Biochemist: The target is a 2Fe-2S iron-sulfur cluster binding domain-containing protein from Gammaproteobacteria, possibly just one domain of it, and the binder is an 80-residue minibinder.

Target sequence: MPSITYIKADNEEITLNVPSGMTLMHGATLNNIDGLLAECGGAMICATCHCYIDQQFVNKIKPASAGERDKLRIVNTPMPNSRLACQIPVTEAIEGIRVYLPASQVLNR

Starting binder: QFYSKKTRRFKRKLNKLFDRLVAEVKKGGKKSKKGKKKLLKKFKREAKKVRRQALKDGVSRRIATRGYRSAVRSFKKYLD

Predicted complex (target, then binder):
């Protein structure tokens, strides 16, 4: 099981082993990690599973689809390493990945 | 954590609606405030139809309403 480290906005780190076949969203929500709201449960009708992927892992995950890129336009602080956690499968290639969670998933006007 | 088949279908329809209306925005280039308001009204109208069908399919009122509200918020934010 790949090891995933979630870094909360207050710099608290939580490391979990997450089964391959789940997503980064599932790892956080099933373990009650604050900072991922996942309002739509991974259906990509919201943008409340926004996270920032550690740069050394960006090339080890499936690129964002056009639909995901459109949804990423609406997150509060989009960055080049912004992703929707529900769209990133857990695989052995991301062993040790660090996932940074934004301070808020509530969309600003 | 995992939604029923009918709930997943409902949410997929909302996401497809979002993508379709975003394509309209992209084709039109920069939209005026009036044009954005018209598109938002169109999105709300179509999303209400998707919600109504989901209720007929047996999706709970709570899930259908939350999905509708979330989709409208996302599209409104995209237009900003």
């Amino acid at each position: 099981m790949p090891s995933i480290t979630y870094i909360k906005a207050d710099n608290e780190e939580i490391t979990l082993n997450v089964p391959s076949g789940m997503t980064l969203m599932h790892g956080a929500t099933l373990n009650n990690i604050d900072g991922l709201l996942a309002e739509c449960g991974g259906a990509m009708i919201c943008a409340t599973c926004h996270c920032y992927i550690d740069q050394q892992f960006v090339n080890k995950i499936k690129p964002a689809s056009a639909g995901e890129r459109d949804k990423l336009r609406i997150v509060n602080t989009p960055m080049p390493n912004s992703r929707l956690a529900c769209q990133i499968p857990v695989t052995e290639a991301i062993e040790g990945i660090r996932v940074y969670l934004p301070a808020s998933q509530v969309l600003n006007r | 954590q995992f939604y029923s088949k009918k709930t997943r279908r409902f949410k997929r329809k909302l996401n497809k609606l979002f993508d379709r209306l975003v394509a309209e925005v992209k084709k039109g280039g920069k939209k005026s405030k009036k044009g954005k308001k018209k598109l938002l009204k169109k999105f709300k109208r179509e999303a209400k139809k998707v919600r109504r069908q989901a209720l007929k399919d047996g999706v709970s009122r709570r899930i259908a309403t939350r999905g509708y509200r979330s989709a409208v918020r996302s599209f409104k934010k995209y237009l900003d």

What does the site look like?

Structural biologist: On the target, it spans a loop carrying E39, C40 and I45, a helix carrying D70, K71, R73 and I74, and the tail around L107. The binder faces it mainly with helices 1 and 3. Every structure here is computed, and designs are judged by predicted interface scores, with no affinity measured.

Biochemist: The starting design is the current lead. What does N15E do in binder helix 1?

Structural biologist: N15 rests against target M44 and hydrogen-bonds to target K71. The replacement is inferior by the score, and no reliable pose emerges. A longer, charged side chain may fit poorly where the neutral amide sits. N15 stays.

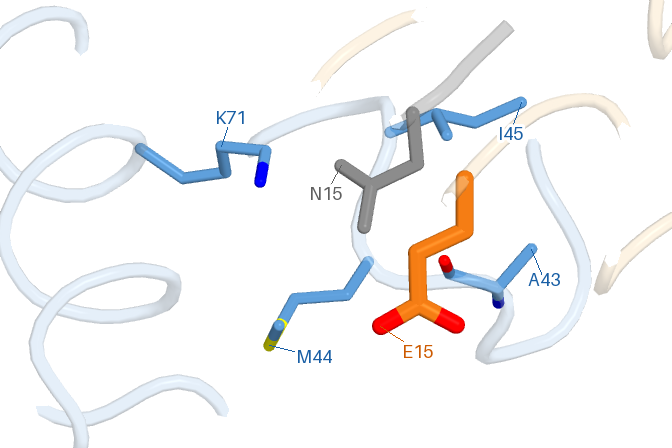
N15E near target M44, I45 and K71, with the old side chain gray, the new one orange and target residues blue. The close-ups each come from a single predicted structure, whose polar contacts are dashed; only those that persist from model to model count as bonds in the text.

Biochemist: In binder helix 3, S70 hydrogen-bonds to target E39. What about S70N?

Structural biologist: The predicted effect is negative, so serine is kept. The binder cannot be placed with confidence. Perhaps the amide has the wrong geometry for that bond while adding little nonpolar surface.

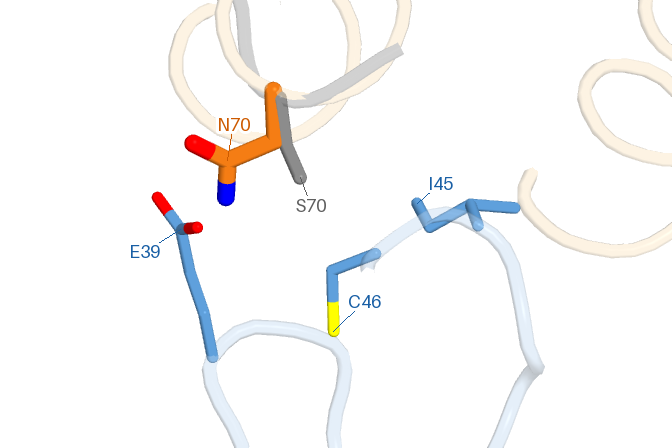
S70N, laid onto the earlier design's pose, with target E39, I45 and C46.

Biochemist: How does L14Q fare, in binder helix 1?

Structural biologist: L14 leans on target I45. Glutamine is computed to be unfavorable and leaves the pose uncertain. A polar amide is probably a poor partner for isoleucine, though it could also disturb the binder's own packing. Leucine remains.

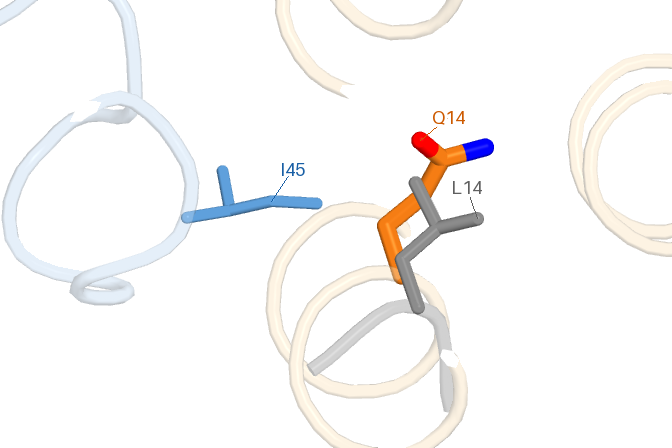
L14Q beside target I45.

Biochemist: On the same helix, K11 hydrogen-bonds to the backbone of target C40 and touches target A43 and I45. What happens with K11F?

Structural biologist: It gives a large predicted gain and becomes the current lead. F11 lies against target C40. Binder Y3 now also touches C40 and hydrogen-bonds to the target's E39 backbone, and binder Q1 reaches target A38, although binder L14 loses target I45. The ring seems to cover this loop better than a flexible, charged lysine, and may help seat the binder's N-terminus.

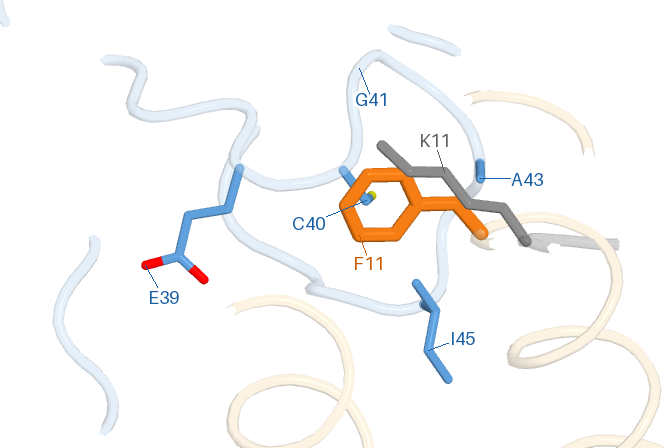
K11F with target E39, C40, G41, A43 and I45.

Biochemist: And K77R, in binder helix 3?

Structural biologist: K77 touches target I74 and hydrogen-bonds to the backbone of target N108 and R109. The score is essentially unchanged, so the current lead stands. Arginine still touches target I74, bonds to its backbone and to target N76, and reaches target L107. Binder D80 also pairs with target R109. Apparently one set of contacts substitutes for another.

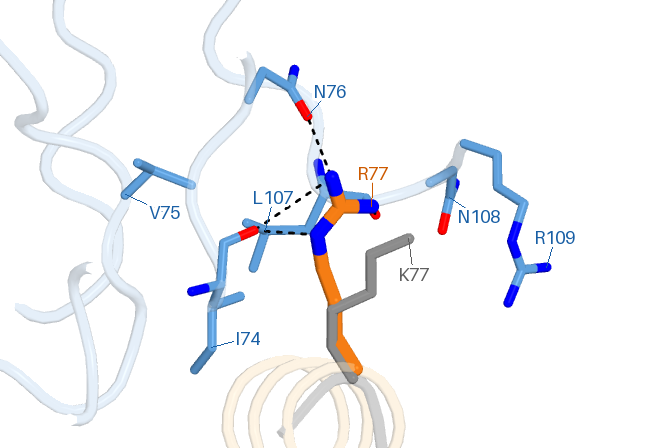
K77R with target I74, N76, L107, N108 and R109.

Biochemist: F18, in binder helix 1, sits against target I45 and K71. What does F18E do?

Structural biologist: It is expected to reduce affinity greatly, and is dropped. E18 still touches target I45 and forms a salt bridge with target K71, but binder N15 and D19 lose their bonds to that lysine. New hydrogen bonds elsewhere do not compensate. The likely cost is giving up a broad nonpolar ring for a charge that competes for an already engaged partner.

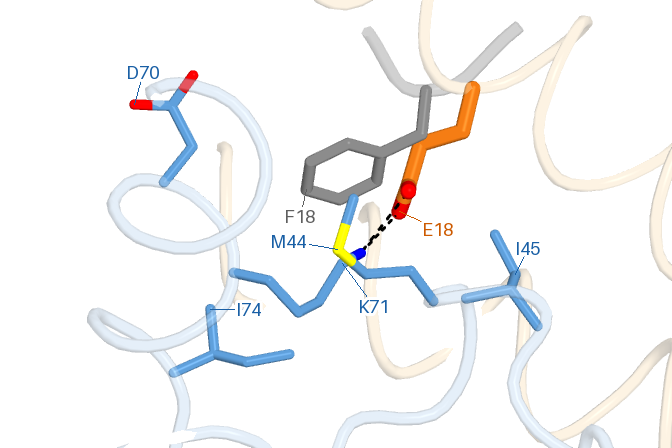
F18E with target M44, I45, D70, K71 and I74.

Biochemist: What about A71K, in binder helix 3?

Structural biologist: Binder A71 nestles against target I45. Lysine is far inferior by the score and is not kept. The binder adopts a different pose, with the new lysine hydrogen-bonding to the backbone of target G41. That suggests the original arrangement has no room for a long side chain.

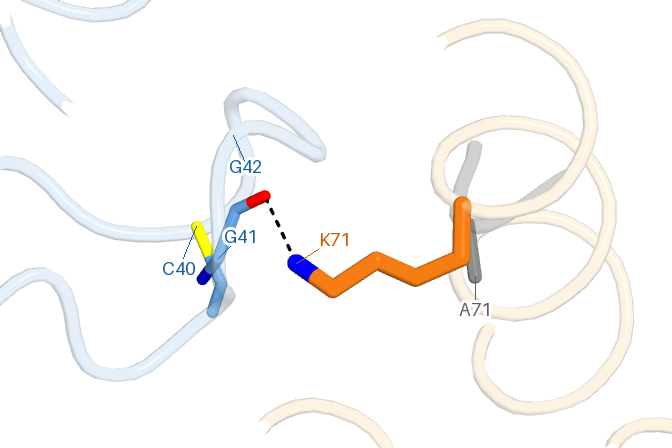
A71K, with the old binder laid onto the new pose, near target C40, G41 and G42.

Biochemist: V22, in binder helix 1, only grazes target D70. How does V22L compare?

Structural biologist: It brings a large predicted loss, with no dependable pose, so valine stays. Such a faint target contact hardly explains that. The larger side chain might disturb packing within the binder.

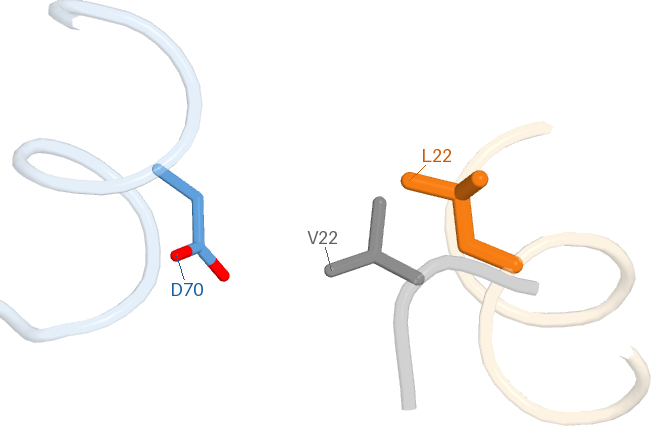
V22L beside target D70.

Biochemist: Back at binder A71, against target I45, what does A71F do?

Structural biologist: The predicted effect is strongly negative, and the placement of the binder becomes unreliable. A ring would suit isoleucine chemically, so size is the likelier problem, as with lysine. The current lead keeps alanine.

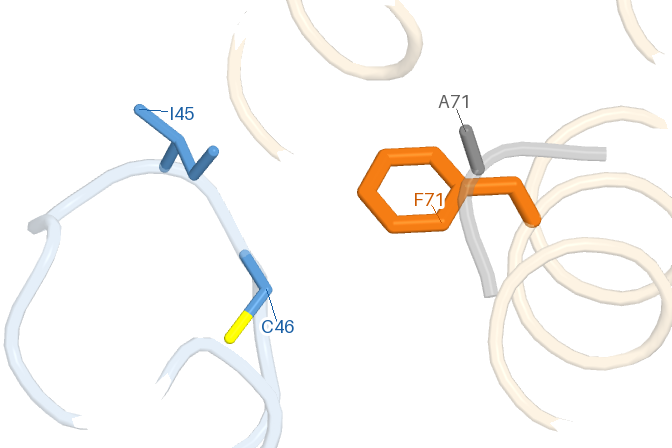
A71F with target I45 and C46.

Biochemist: In the current lead, binder N15 touches target I45 and hydrogen-bonds to target K71. What about N15D?

Structural biologist: It is computed to be unfavorable, and asparagine is retained. D15 forms a salt bridge with target K71 but no longer touches I45. Binder Q1 also loses target A38, and binder R73 loses its salt bridge with target E39. Aspartate is about the size of asparagine, so together with N15E this points to negative charge being unwelcome beside the nonpolar loop.

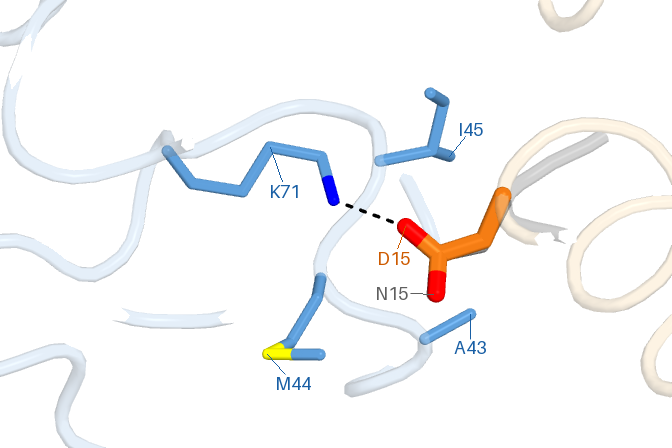
N15D with target A43, M44, I45 and K71.

Biochemist: And A71L, at the binder alanine that meets target I45?

Structural biologist: Leucine is expected to reduce affinity sharply, and yields no trustworthy pose. Charged, aromatic and aliphatic replacements all fare badly here, which suggests that helix 3 needs a small residue to approach the loop closely. Alanine stays.

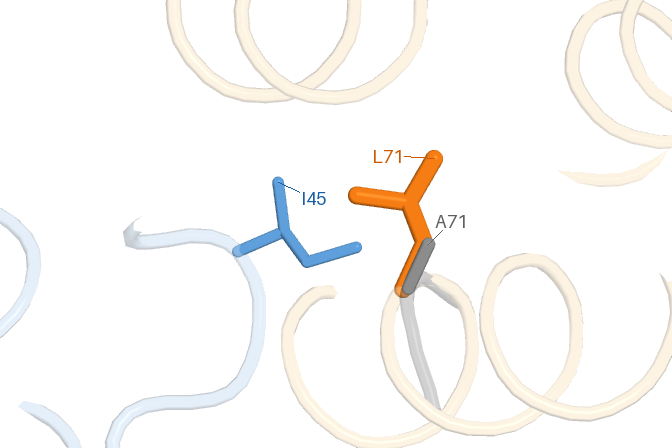
A71L beside target I45.

Biochemist: What does V22H do to the binder's light contact with target D70?

Structural biologist: The design is far inferior by the score and is set aside. Its pose is unresolved, so contacts offer no explanation. Histidine and leucine differ in polarity but both are larger than valine, consistent with limited space.

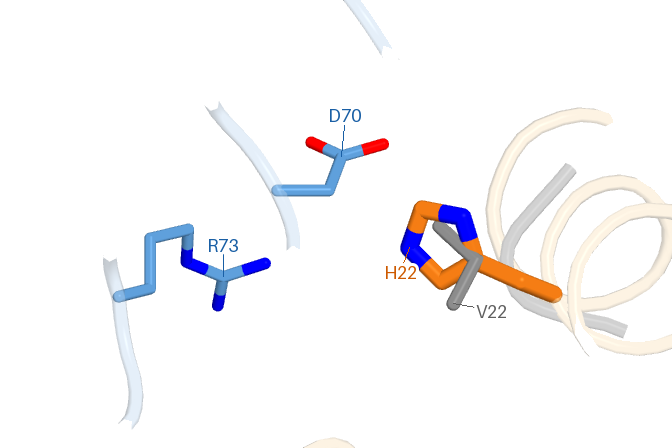
V22H with target D70 and R73.

Biochemist: Y78, in binder helix 3, lies across target D70, R73 and I74 and hydrogen-bonds to that arginine. How does Y78I fare?

Structural biologist: It is a large predicted loss, so tyrosine remains. Of those target residues, isoleucine reaches only I74, and contacts shift around the binder's N-terminus and N15. A short, branched side chain probably cannot span this helix face, and it has no hydroxyl for the hydrogen bond.

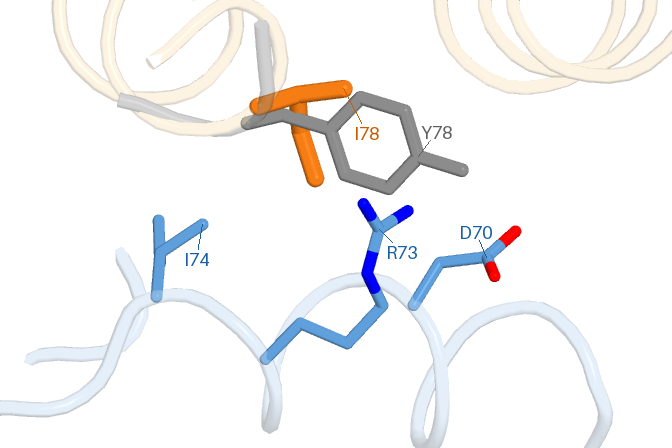
Y78I with target D70, R73 and I74.

Biochemist: What about R12H, in binder helix 1?

Structural biologist: R12 just brushes target A43. The predicted effect is neutral, and the current lead is unchanged. Histidine makes fuller contact with A43, but this position seems too peripheral for that to matter.

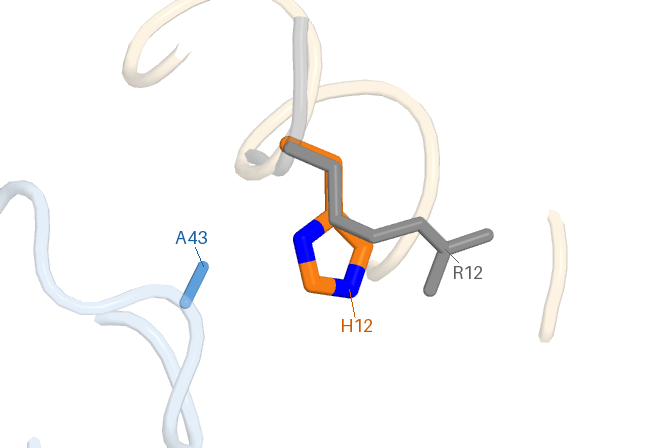
R12H beside target A43.

Biochemist: Binder S70 still hydrogen-bonds to target E39. What does S70M do?

Structural biologist: It is expected to enhance affinity, and this design becomes the current lead, carrying F11 and M70. Methionine gives up the hydrogen bond and settles against target E39 and C40. Binder N15 gains contact with target M44, binder R73 bonds to the target's C46 backbone, and binder K77 reaches target V106, while binder D19 loses its salt bridge with target K71. Flexible, nonpolar bulk appears to suit this spot better than serine or asparagine, though asparagine was assessed without F11.

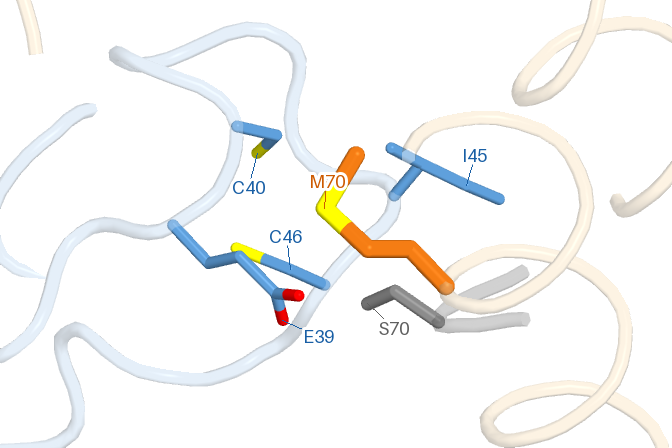
S70M with target E39, C40, I45 and C46.

Biochemist: How about Y78R, at the binder tyrosine spanning target D70, R73 and I74?

Structural biologist: It is inferior by the score and is not carried forward. Arginine still touches target R73 and I74 and forms a salt bridge with target D70, and binder D19 pairs with target K71 again. However, the tyrosine's hydrogen bond is gone, and a positive charge now sits close to target R73. Considering isoleucine too, this surface seems to favor both reach and neutrality.

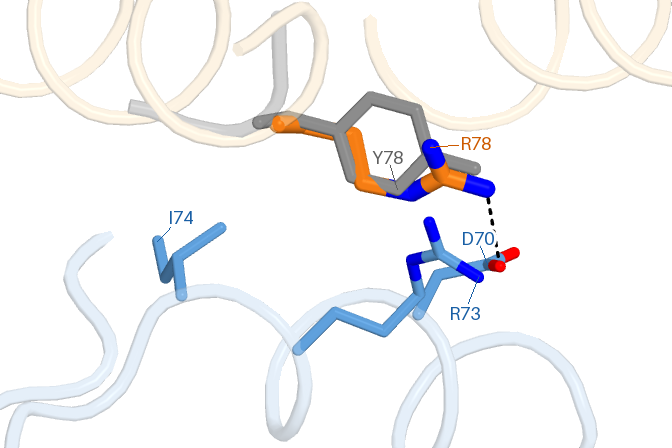
Y78R with target D70, R73 and I74.

Biochemist: And L39F, in binder helix 2?

Structural biologist: Binder L39 has no consistent contact with the target. The replacement is computed to make no real difference, so leucine stays. Phenylalanine makes no lasting contact either, as fits a position away from the interface.

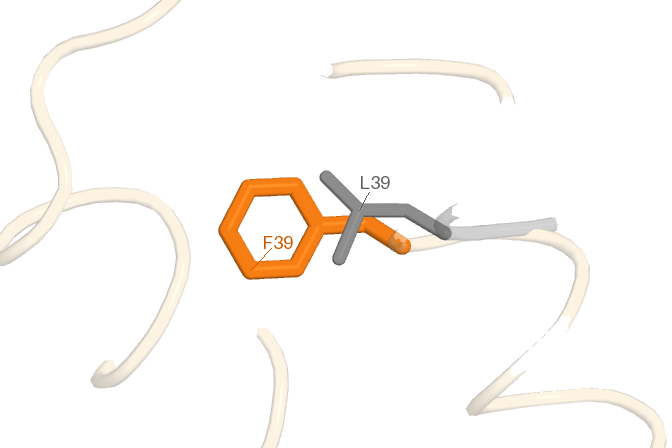
L39F, with no target residue close enough to be drawn.

Biochemist: Which design is best overall?

Structural biologist: The one combining K11F and S70M. It is far superior to the start by the score, and its interface is predicted with confidence.

Its sequence is: QFYSKKTRRFFRKLNKLFDRLVAEVKKGGKKSKKGKKKLLKKFKREAKKVRRQALKDGVSRRIATRGYRMAVRSFKKYLD

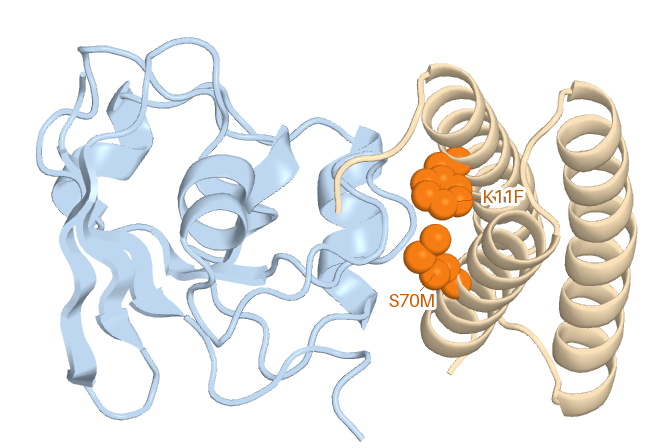
The whole final complex, with the target pale blue, the binder pale orange and side chains that differ from the start as orange spheres.

Biochemist: So what does this target want from a binder?

Structural biologist: The predictions favor nonpolar cover for the target's C40 loop, from an aromatic ring at binder position 11 and methionine at 70, alongside Y3. Around target I45, they favor a small alanine at binder 71, a neutral asparagine at 15 and phenylalanine at 18, with the latter two also engaging target K71. Tyrosine at binder 78 spans the target helix. Binder R73 and K26 pair with target E39 and D70, respectively, and binder S74 bonds to the target's I45 backbone, though none of those positions is varied here. Binder positions 12, 39 and 77 tolerate the replacements examined.

The predictions disfavor larger residues at binder 22 and 71, acids at 15 and 18, polar amides at 14 and 70, and isoleucine or arginine at 78. New salt bridges at 15, 18 and 78 all accompany predicted losses, so a nearby opposite charge is not reason enough to give up a neutral side chain that fits.